The binder covered a largely hydrophobic surface of the putative Se/S carrier protein-like domain-containing protein from Thermacetogenium phaeum: a strand and the loop following it, flanked by an early helix and another near the C-terminus. All structures and effects on binding here came from computational prediction, so they are plausible estimates rather than measurements.

The target sequence was: MADGGGSFAVTVFTFPSTHYALKAEKICQEAGVKALLIPLPRDIRADCGLALILRPAMRLRAEELLKGQDVRWDGVHQLAGEGRQGRMWKNLLADPGEGE

The starting binder, a nanobody (VHH), was: QVQLVESGGGSVQAGGSLRLSCAASGYTFKYSLVAWFRQAPGKGDERVAVILIVLNRTNYADSVKGRFTISQDNAKNTVYLQMNSLKPEDTALYYCASIQIDPGFTLLDNWGQGTQVTVSS

The two are predicted to dock like this:
């Protein structure tokens, strides 16, 4: 069992509305792409900002899936993590009980 | 800033129940993803349960589905993990984290120190 101390990255999609974010998560998960919604505070006049996070290797597949269902995103970003933070992102995106 | 304190751990016989709490102070969970993780001796961290507070949406590890329930009490700024039908393999240090991404795309995360759960056969 390895304790990951190296760098880790996630791809973050942002959306023009909560509706698109929710649809994007469903589409990815139904297609077997490990993805999770996480809060990303934006304009306070909107109740809540949500972003979709997934592993960078799945970015192109996710874009293909979203385009196929007419889901628009308004940004794509990469966040990097190290040590404990990187382990957290890996654990959030892993199947429960498998990620270590 | 956010300070997270876990409580409710302890020793219990197999088949028993425990309720863990993750209480935040200095700020509200409203815009957080809150997750429970556990670390068993000699194993890596396992994500046990998550709750996206604003939507009250939950997700569980397969190993705990049907036995564990994550919930929130907004008035107390607290997230709970109800653990039923406990098994020796549930023995671990349980800890919570509060997570969001700020508008500058920086990960904002806060961690509790954890509470030990020991399940004897």

Residues are numbered sequentially along each chain, not by an antibody scheme. At the start, the binder's CDR2 lay against target E25, L37, P39 and L50, its CDR3 covered the area around target I38 and L40, and its framework met the target helix running from R84 to L92. Every edit was made in the binder, on the best design so far.

## Mutant 1: L55I

Consider L55I, which was predicted to leave binding alone. In CDR2, L55 only grazed target L22 and L50, and isoleucine did the same while also brushing target L37. Binder P103 gained contact with target P41, while binder I99 lost target I38 and L92. Such a light touch at position 55 probably made side-chain branching unimportant. The edit was not kept.

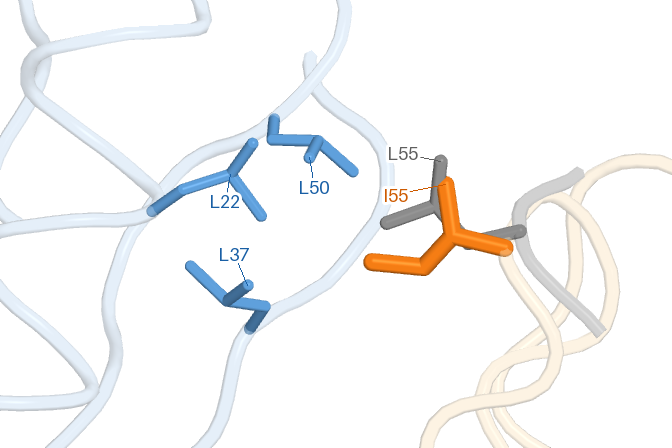
L55I is shown with the old side chain in gray, the new one in orange, and target L22, L37 and L50 in blue. Each close-up shows one of several predicted models, with close polar atoms joined by dashes; the description keeps to bonds found in a majority of the models.

## Mutant 2: D102V

What D102V did, basically, was leave predicted binding as it was. The CDR3 aspartate skimmed target L40, and valine skimmed target P41 instead. Replacing a charge with a hydrophobic group usually pays when that group becomes buried, and here it apparently did not. The starting design stayed in place.

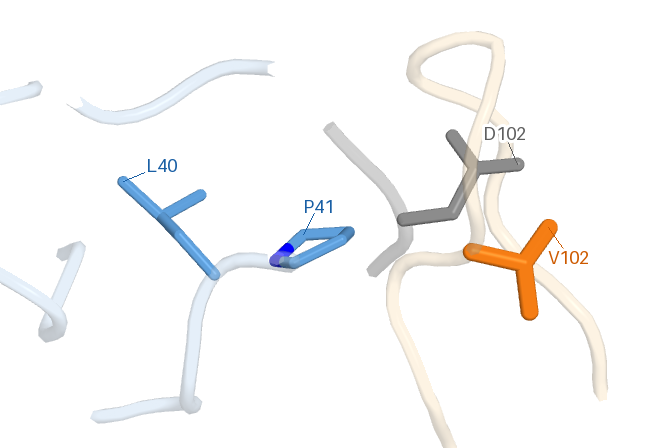
D102V is shown beside target L40 and P41.

## Mutant 3: D109N

The modeled complex suggested that D109N tightened binding relative to the starting design. In CDR3, D109 had rested on target M88; asparagine kept that contact and added target Q85, although binder I99 lost target I38. A neutral amide of nearly the same size may have been easier to bury against methionine and glutamine than a carboxylate. D109N was carried forward.

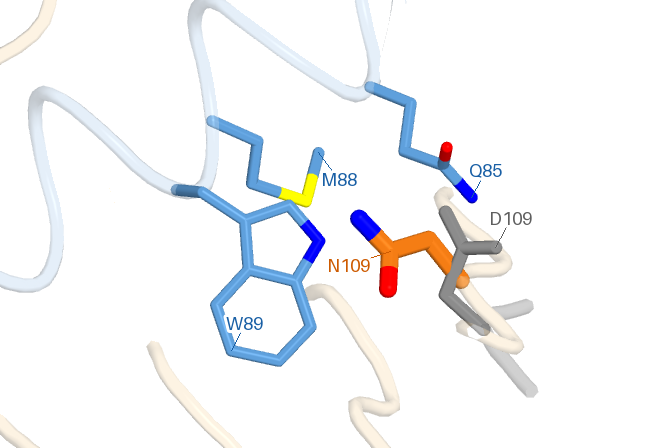
D109N is shown with target Q85, M88 and W89.

## Mutant 4: L33N+L52Q

As a variant of the best design so far, L33N+L52Q was a weaker binder in the prediction. L33 in CDR1 had lain against target I38, and L52 in CDR2 against target L37, I38 and P39. Both new amides hydrogen-bonded to the backbone of target L37, and N33 still touched target I38, but Q52 lost the leucine's packing. The hydrogen bonds presumably did not repay the loss of hydrophobic contact, though neither edit could be blamed alone. Both were dropped.

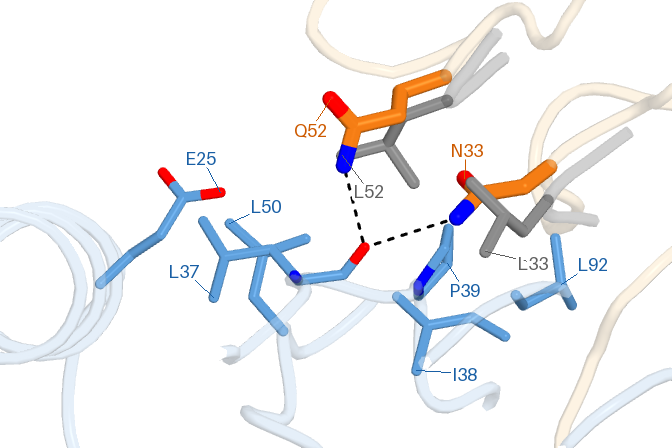
L33N+L52Q is shown with target residues including L37, I38, P39 and L50.

## Mutant 5: I101L

Consider I101L, which worsened computed binding. From CDR3, I101 had reached a hydrophobic cluster of target V12, I38, L40, L79 and W89, of which leucine retained only L40. Binder L33 and L107 also lost contact with target I38 and A80, respectively. Since the two side chains are isomers, the likely cause was shape, with the beta-branched one fitting better. I101 was retained.

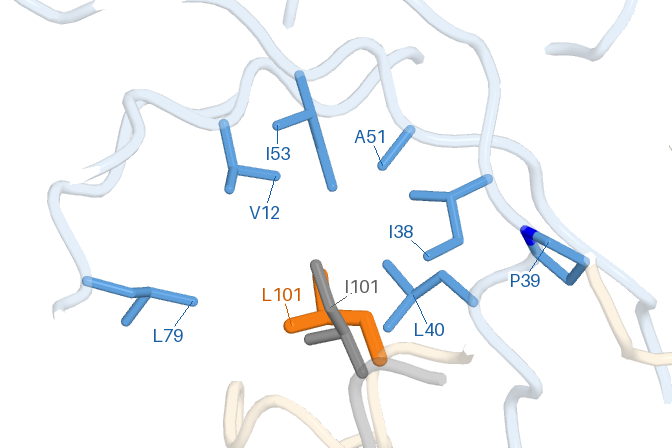
I101L is shown among target residues including V12, I38, L40 and L79.

## Mutant 6: R57A

What R57A did was leave modeled binding essentially unchanged. In CDR2, R57 had formed a salt bridge with target E25, whereas alanine made no lasting contact. The bridge seemed to contribute little overall, as often happens when charges give up water and a long side chain gives up freedom in order to pair. The edit was set aside.

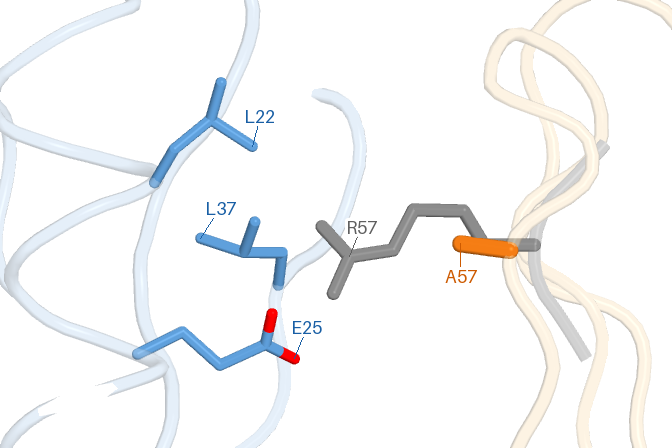
R57A is shown near target L22, E25 and L37.

## Mutant 7: R57H

The modeled complex suggested that R57H, versus the best design so far, tightened binding. Histidine replaced the salt bridge to target E25 with a hydrogen bond, and nearby binder N59 gained a hydrogen bond to target Q29. Because alanine had not helped, simply removing arginine was an unlikely explanation; a compact polar ring probably suited this helix face better. R57H joined D109N.

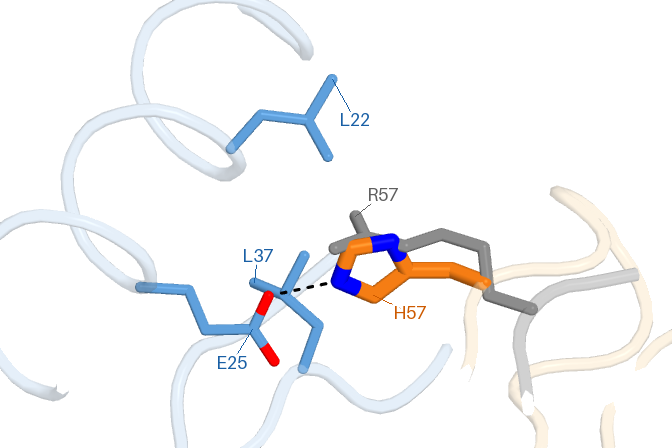
R57H is shown near target L22, E25 and L37.

## Mutant 8: I99L

As a variant of the best design so far, I99L was predicted to be an equally effective binder. In CDR3, I99 had touched target W89 and L92, while leucine touched target M88 and W89. Binder N109 also picked up target W89. This looked like an even trade of hydrophobic contacts along one helix, and the mutant was not adopted.

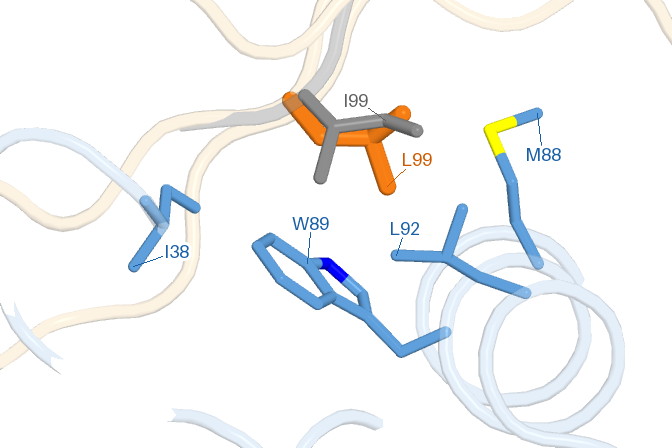
I99L is shown with target I38, M88, W89 and L92.

## Mutant 9: P103T

Consider P103T, which had no clear effect on predicted binding. Proline and threonine at this CDR3 position both leaned on target P41, suggesting that the rigid ring was dispensable. New contacts from binder V50 to target L36 and from binder F105 to target I44 brought no evident benefit. Proline stayed.

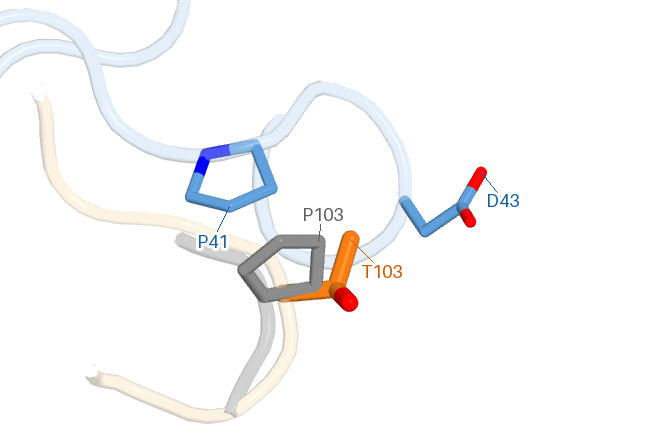
P103T is shown beside target P41 and D43.

## Mutant 10: F105L

What F105L did, basically, was leave computed binding where it stood. The CDR3 phenylalanine had contacted target L40, H77 and L79; leucine kept target L79 and found target I44. Binder I101 lost target V12, while binder V50 gained target L36. An aromatic ring did not appear necessary here, but the edit offered no advantage and was not kept.

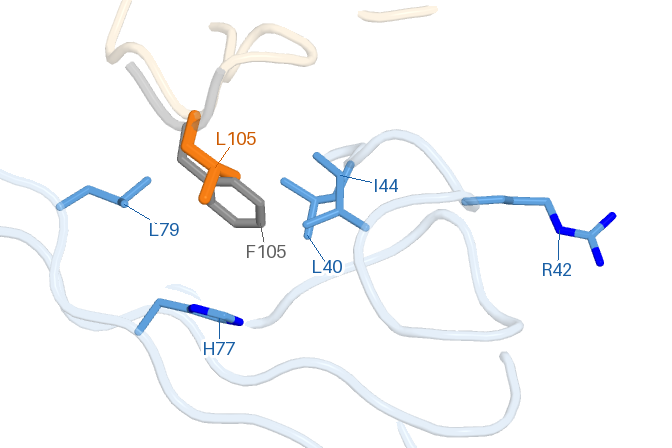
F105L is shown with target L40, R42, I44, H77 and L79.

## Mutant 11: L52I

The modeled complex suggested that L52I loosened binding. Binder L52 had spanned target L37, I38, P39 and L50, whereas isoleucine reached only L37 and P39 of these. Moving the branch toward the backbone probably left this patch less well filled, and a new contact between binder D45 and target N91 did not compensate. Leucine was retained.

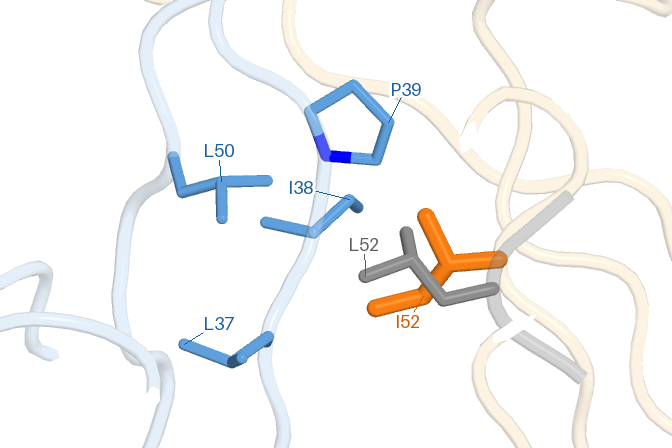
L52I is shown against target L37, I38, P39 and L50.

## Mutant 12: L55I+I99L

As a variant of the best design so far, L55I+I99L was expected to bind about equally well. Binder L55 had glancing contacts with target T18, L22 and L50, and isoleucine kept the latter two. At binder position 99, leucine held on to target W89 and L92 and added target M88. Each edit had been neutral separately, and these small adjustments together changed little. The pair was not carried forward.

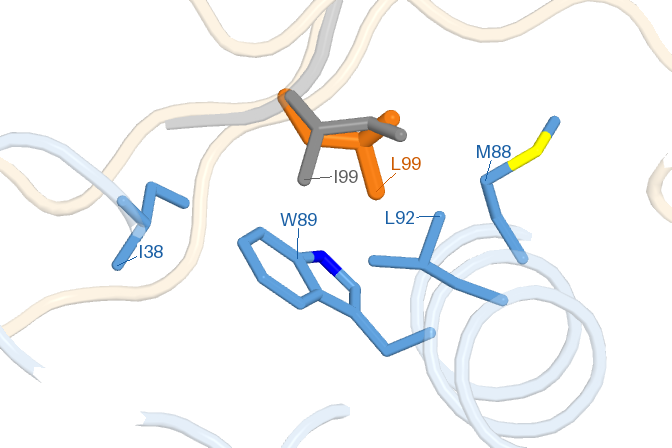
The I99L edit is shown with target I38, M88, W89 and L92.

## Mutant 13: P103V

Consider P103V, which left modeled binding much the same. Valine preserved the proline's contact with target P41 and extended to target D43. A hydrocarbon side chain has little to offer an aspartate, which may explain why the extra contact went unrewarded. The edit was dropped.

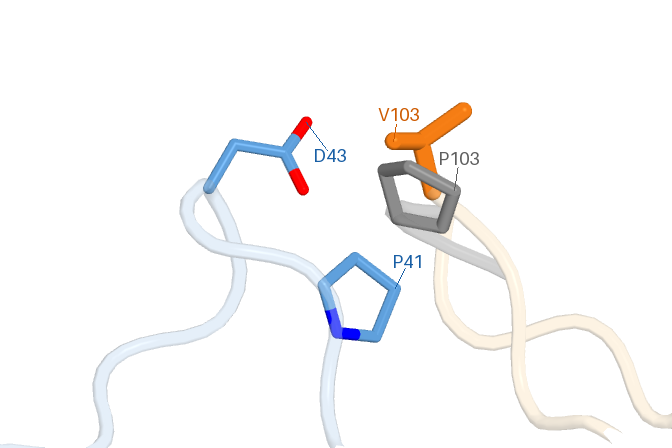
P103V is shown beside target P41 and D43.

## Mutant 14: P103Y

What P103Y did was leave predicted binding as it was. Tyrosine lay against target R42 in place of target P41, and binder V50 gained target L36. With proline, threonine, valine and tyrosine all faring alike, position 103 looked like a tolerant edge of the interface. Proline again stayed.

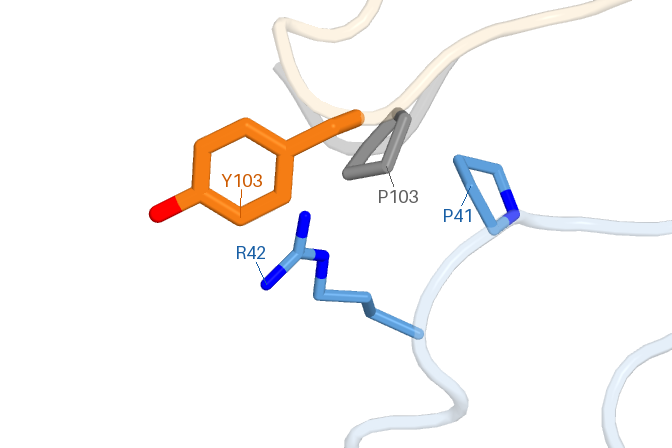
P103Y is shown beside target P41 and R42.

## Mutant 15: L33V+L52I

The modeled complex suggested that L33V+L52I loosened binding greatly. Binder L33 had bridged target I38 on the strand and L92 on the helix; valine touched only the strand, at target L36 and I38. Binder I52 again lost target I38 and L50, and binder N59 and L107 lost target L36 and A80, respectively. Since L52I alone had cost less, shortening residue 33 probably added to the damage. Neither edit was kept.

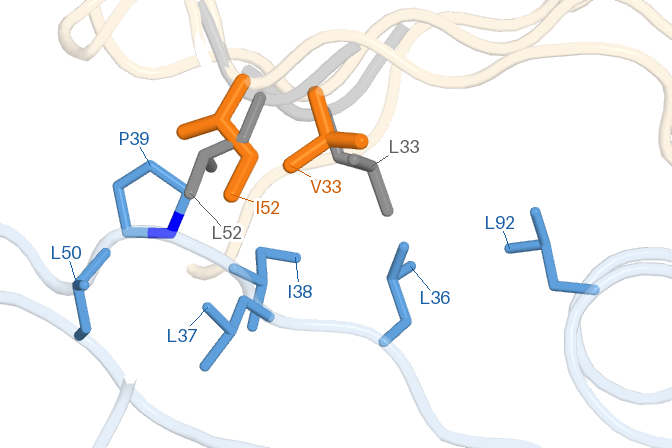
L33V+L52I is shown with target L36, L37, I38, P39, L50 and L92.

## Mutant 16: I99L+Q100G

As a variant of the best design so far, I99L+Q100G was a stronger binder in the prediction. Binder L99 kept target W89 and exchanged target L92 for I38. Binder Q100 had only brushed target I38 and W89, and glycine made no persistent contact. The whole binder shifted: its L33, V50 and H57 gained target P39, L36 and L22, respectively, while its F37 and A97 lost target M88 and its L52 lost target L37.

I99L alone had been neutral, so the gain appeared to need Q100G, either by itself or together with the leucine. Glycine's small size and flexibility may have let CDR3 settle differently. Both edits were carried forward.

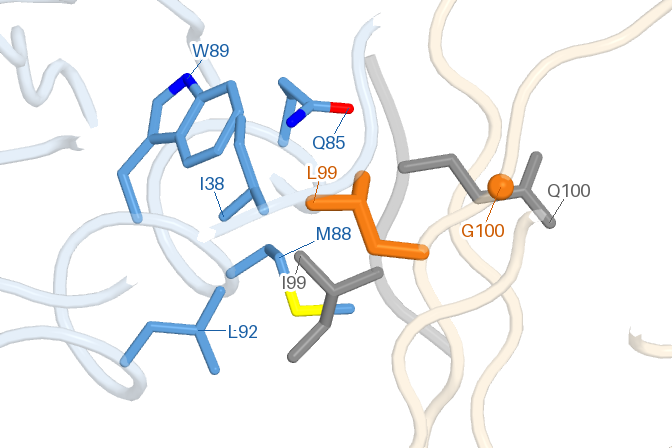
I99L+Q100G is shown with target I38, Q85, M88, W89 and L92.

## Mutant 17: L33P

Consider L33P, which made predicted binding far worse. Binder L33 had rested on target I38 and P39, but with proline the binder could not be placed reliably, leaving no new contacts to interpret. Proline lacks leucine's reach, restricts the backbone and removes its amide hydrogen, so it may have disturbed both the packing and the local fold. The edit was rejected.

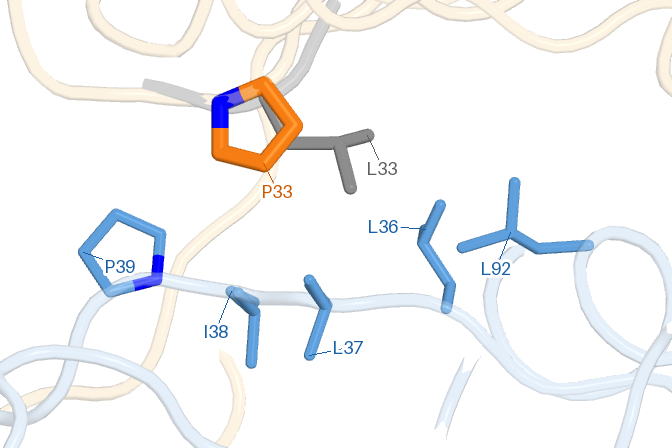
L33P is shown with target L36, L37, I38, P39 and L92.

## Mutant 18: L52T

What L52T did, basically, was reduce computed binding. Binder L52 had contacted target P39 and L50; threonine kept the former, lost the latter and hydrogen-bonded to the backbone of target L37. The binder shifted, with its L33 moving from target P39 to L92, its H57 leaving target L22, and its D45 losing a hydrogen bond to target N91. A polar bond to the strand again seemed a poor substitute for leucine's packing, and L52 stayed.

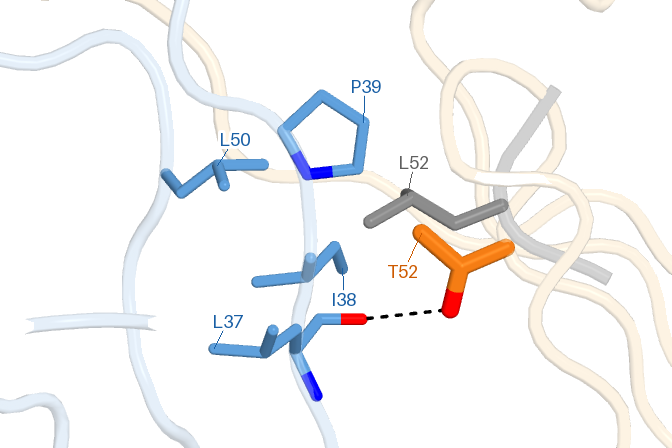
L52T is shown against target L37, I38, P39 and L50.

## The resulting design

The best design overall was mutant 16, which carried R57H+I99L+Q100G+D109N. It was predicted to bind far better than the start, and its interface was modeled with confidence.

Its sequence was: QVQLVESGGGSVQAGGSLRLSCAASGYTFKYSLVAWFRQAPGKGDERVAVILIVLNHTNYADSVKGRFTISQDNAKNTVYLQMNSLKPEDTALYYCASLGIDPGFTLLNNWGQGTQVTVSS

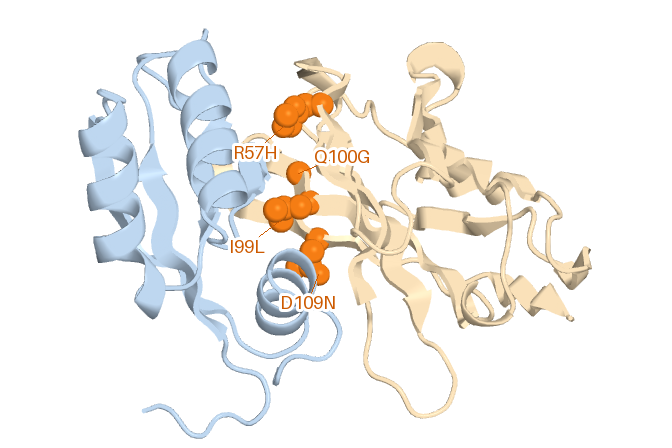
The whole final complex is shown with the target in pale blue, the binder in pale orange, and the side chains that differ from the start as orange spheres.

## What this target wanted

The predictions favored a closely fitted hydrophobic center over the target's strand and loop, from L36 to P41, with leucine at binder positions 33 and 52 and isoleucine at 101. Binder F37, D45, R47 and W111 held the target's late helix, although no edit tested them.

Around that center, the predictions favored compact polar side chains over the original charged ones: histidine at binder position 57, facing target L22 and E25, and asparagine at 109, facing target Q85 and M88. They also favored glycine at binder position 100 when paired with leucine at 99. Binder positions 55, 102, 103 and 105 tolerated the substitutions tried, without benefit.

The edits to avoid were those that disturbed the center: proline at binder position 33 and probably valine too, polar replacements that traded the packing of binder L52 for a backbone hydrogen bond, and even a swap between leucine and isoleucine at 52 or 101. There, predicted binding appeared to depend on side-chain shape as well as hydrophobicity.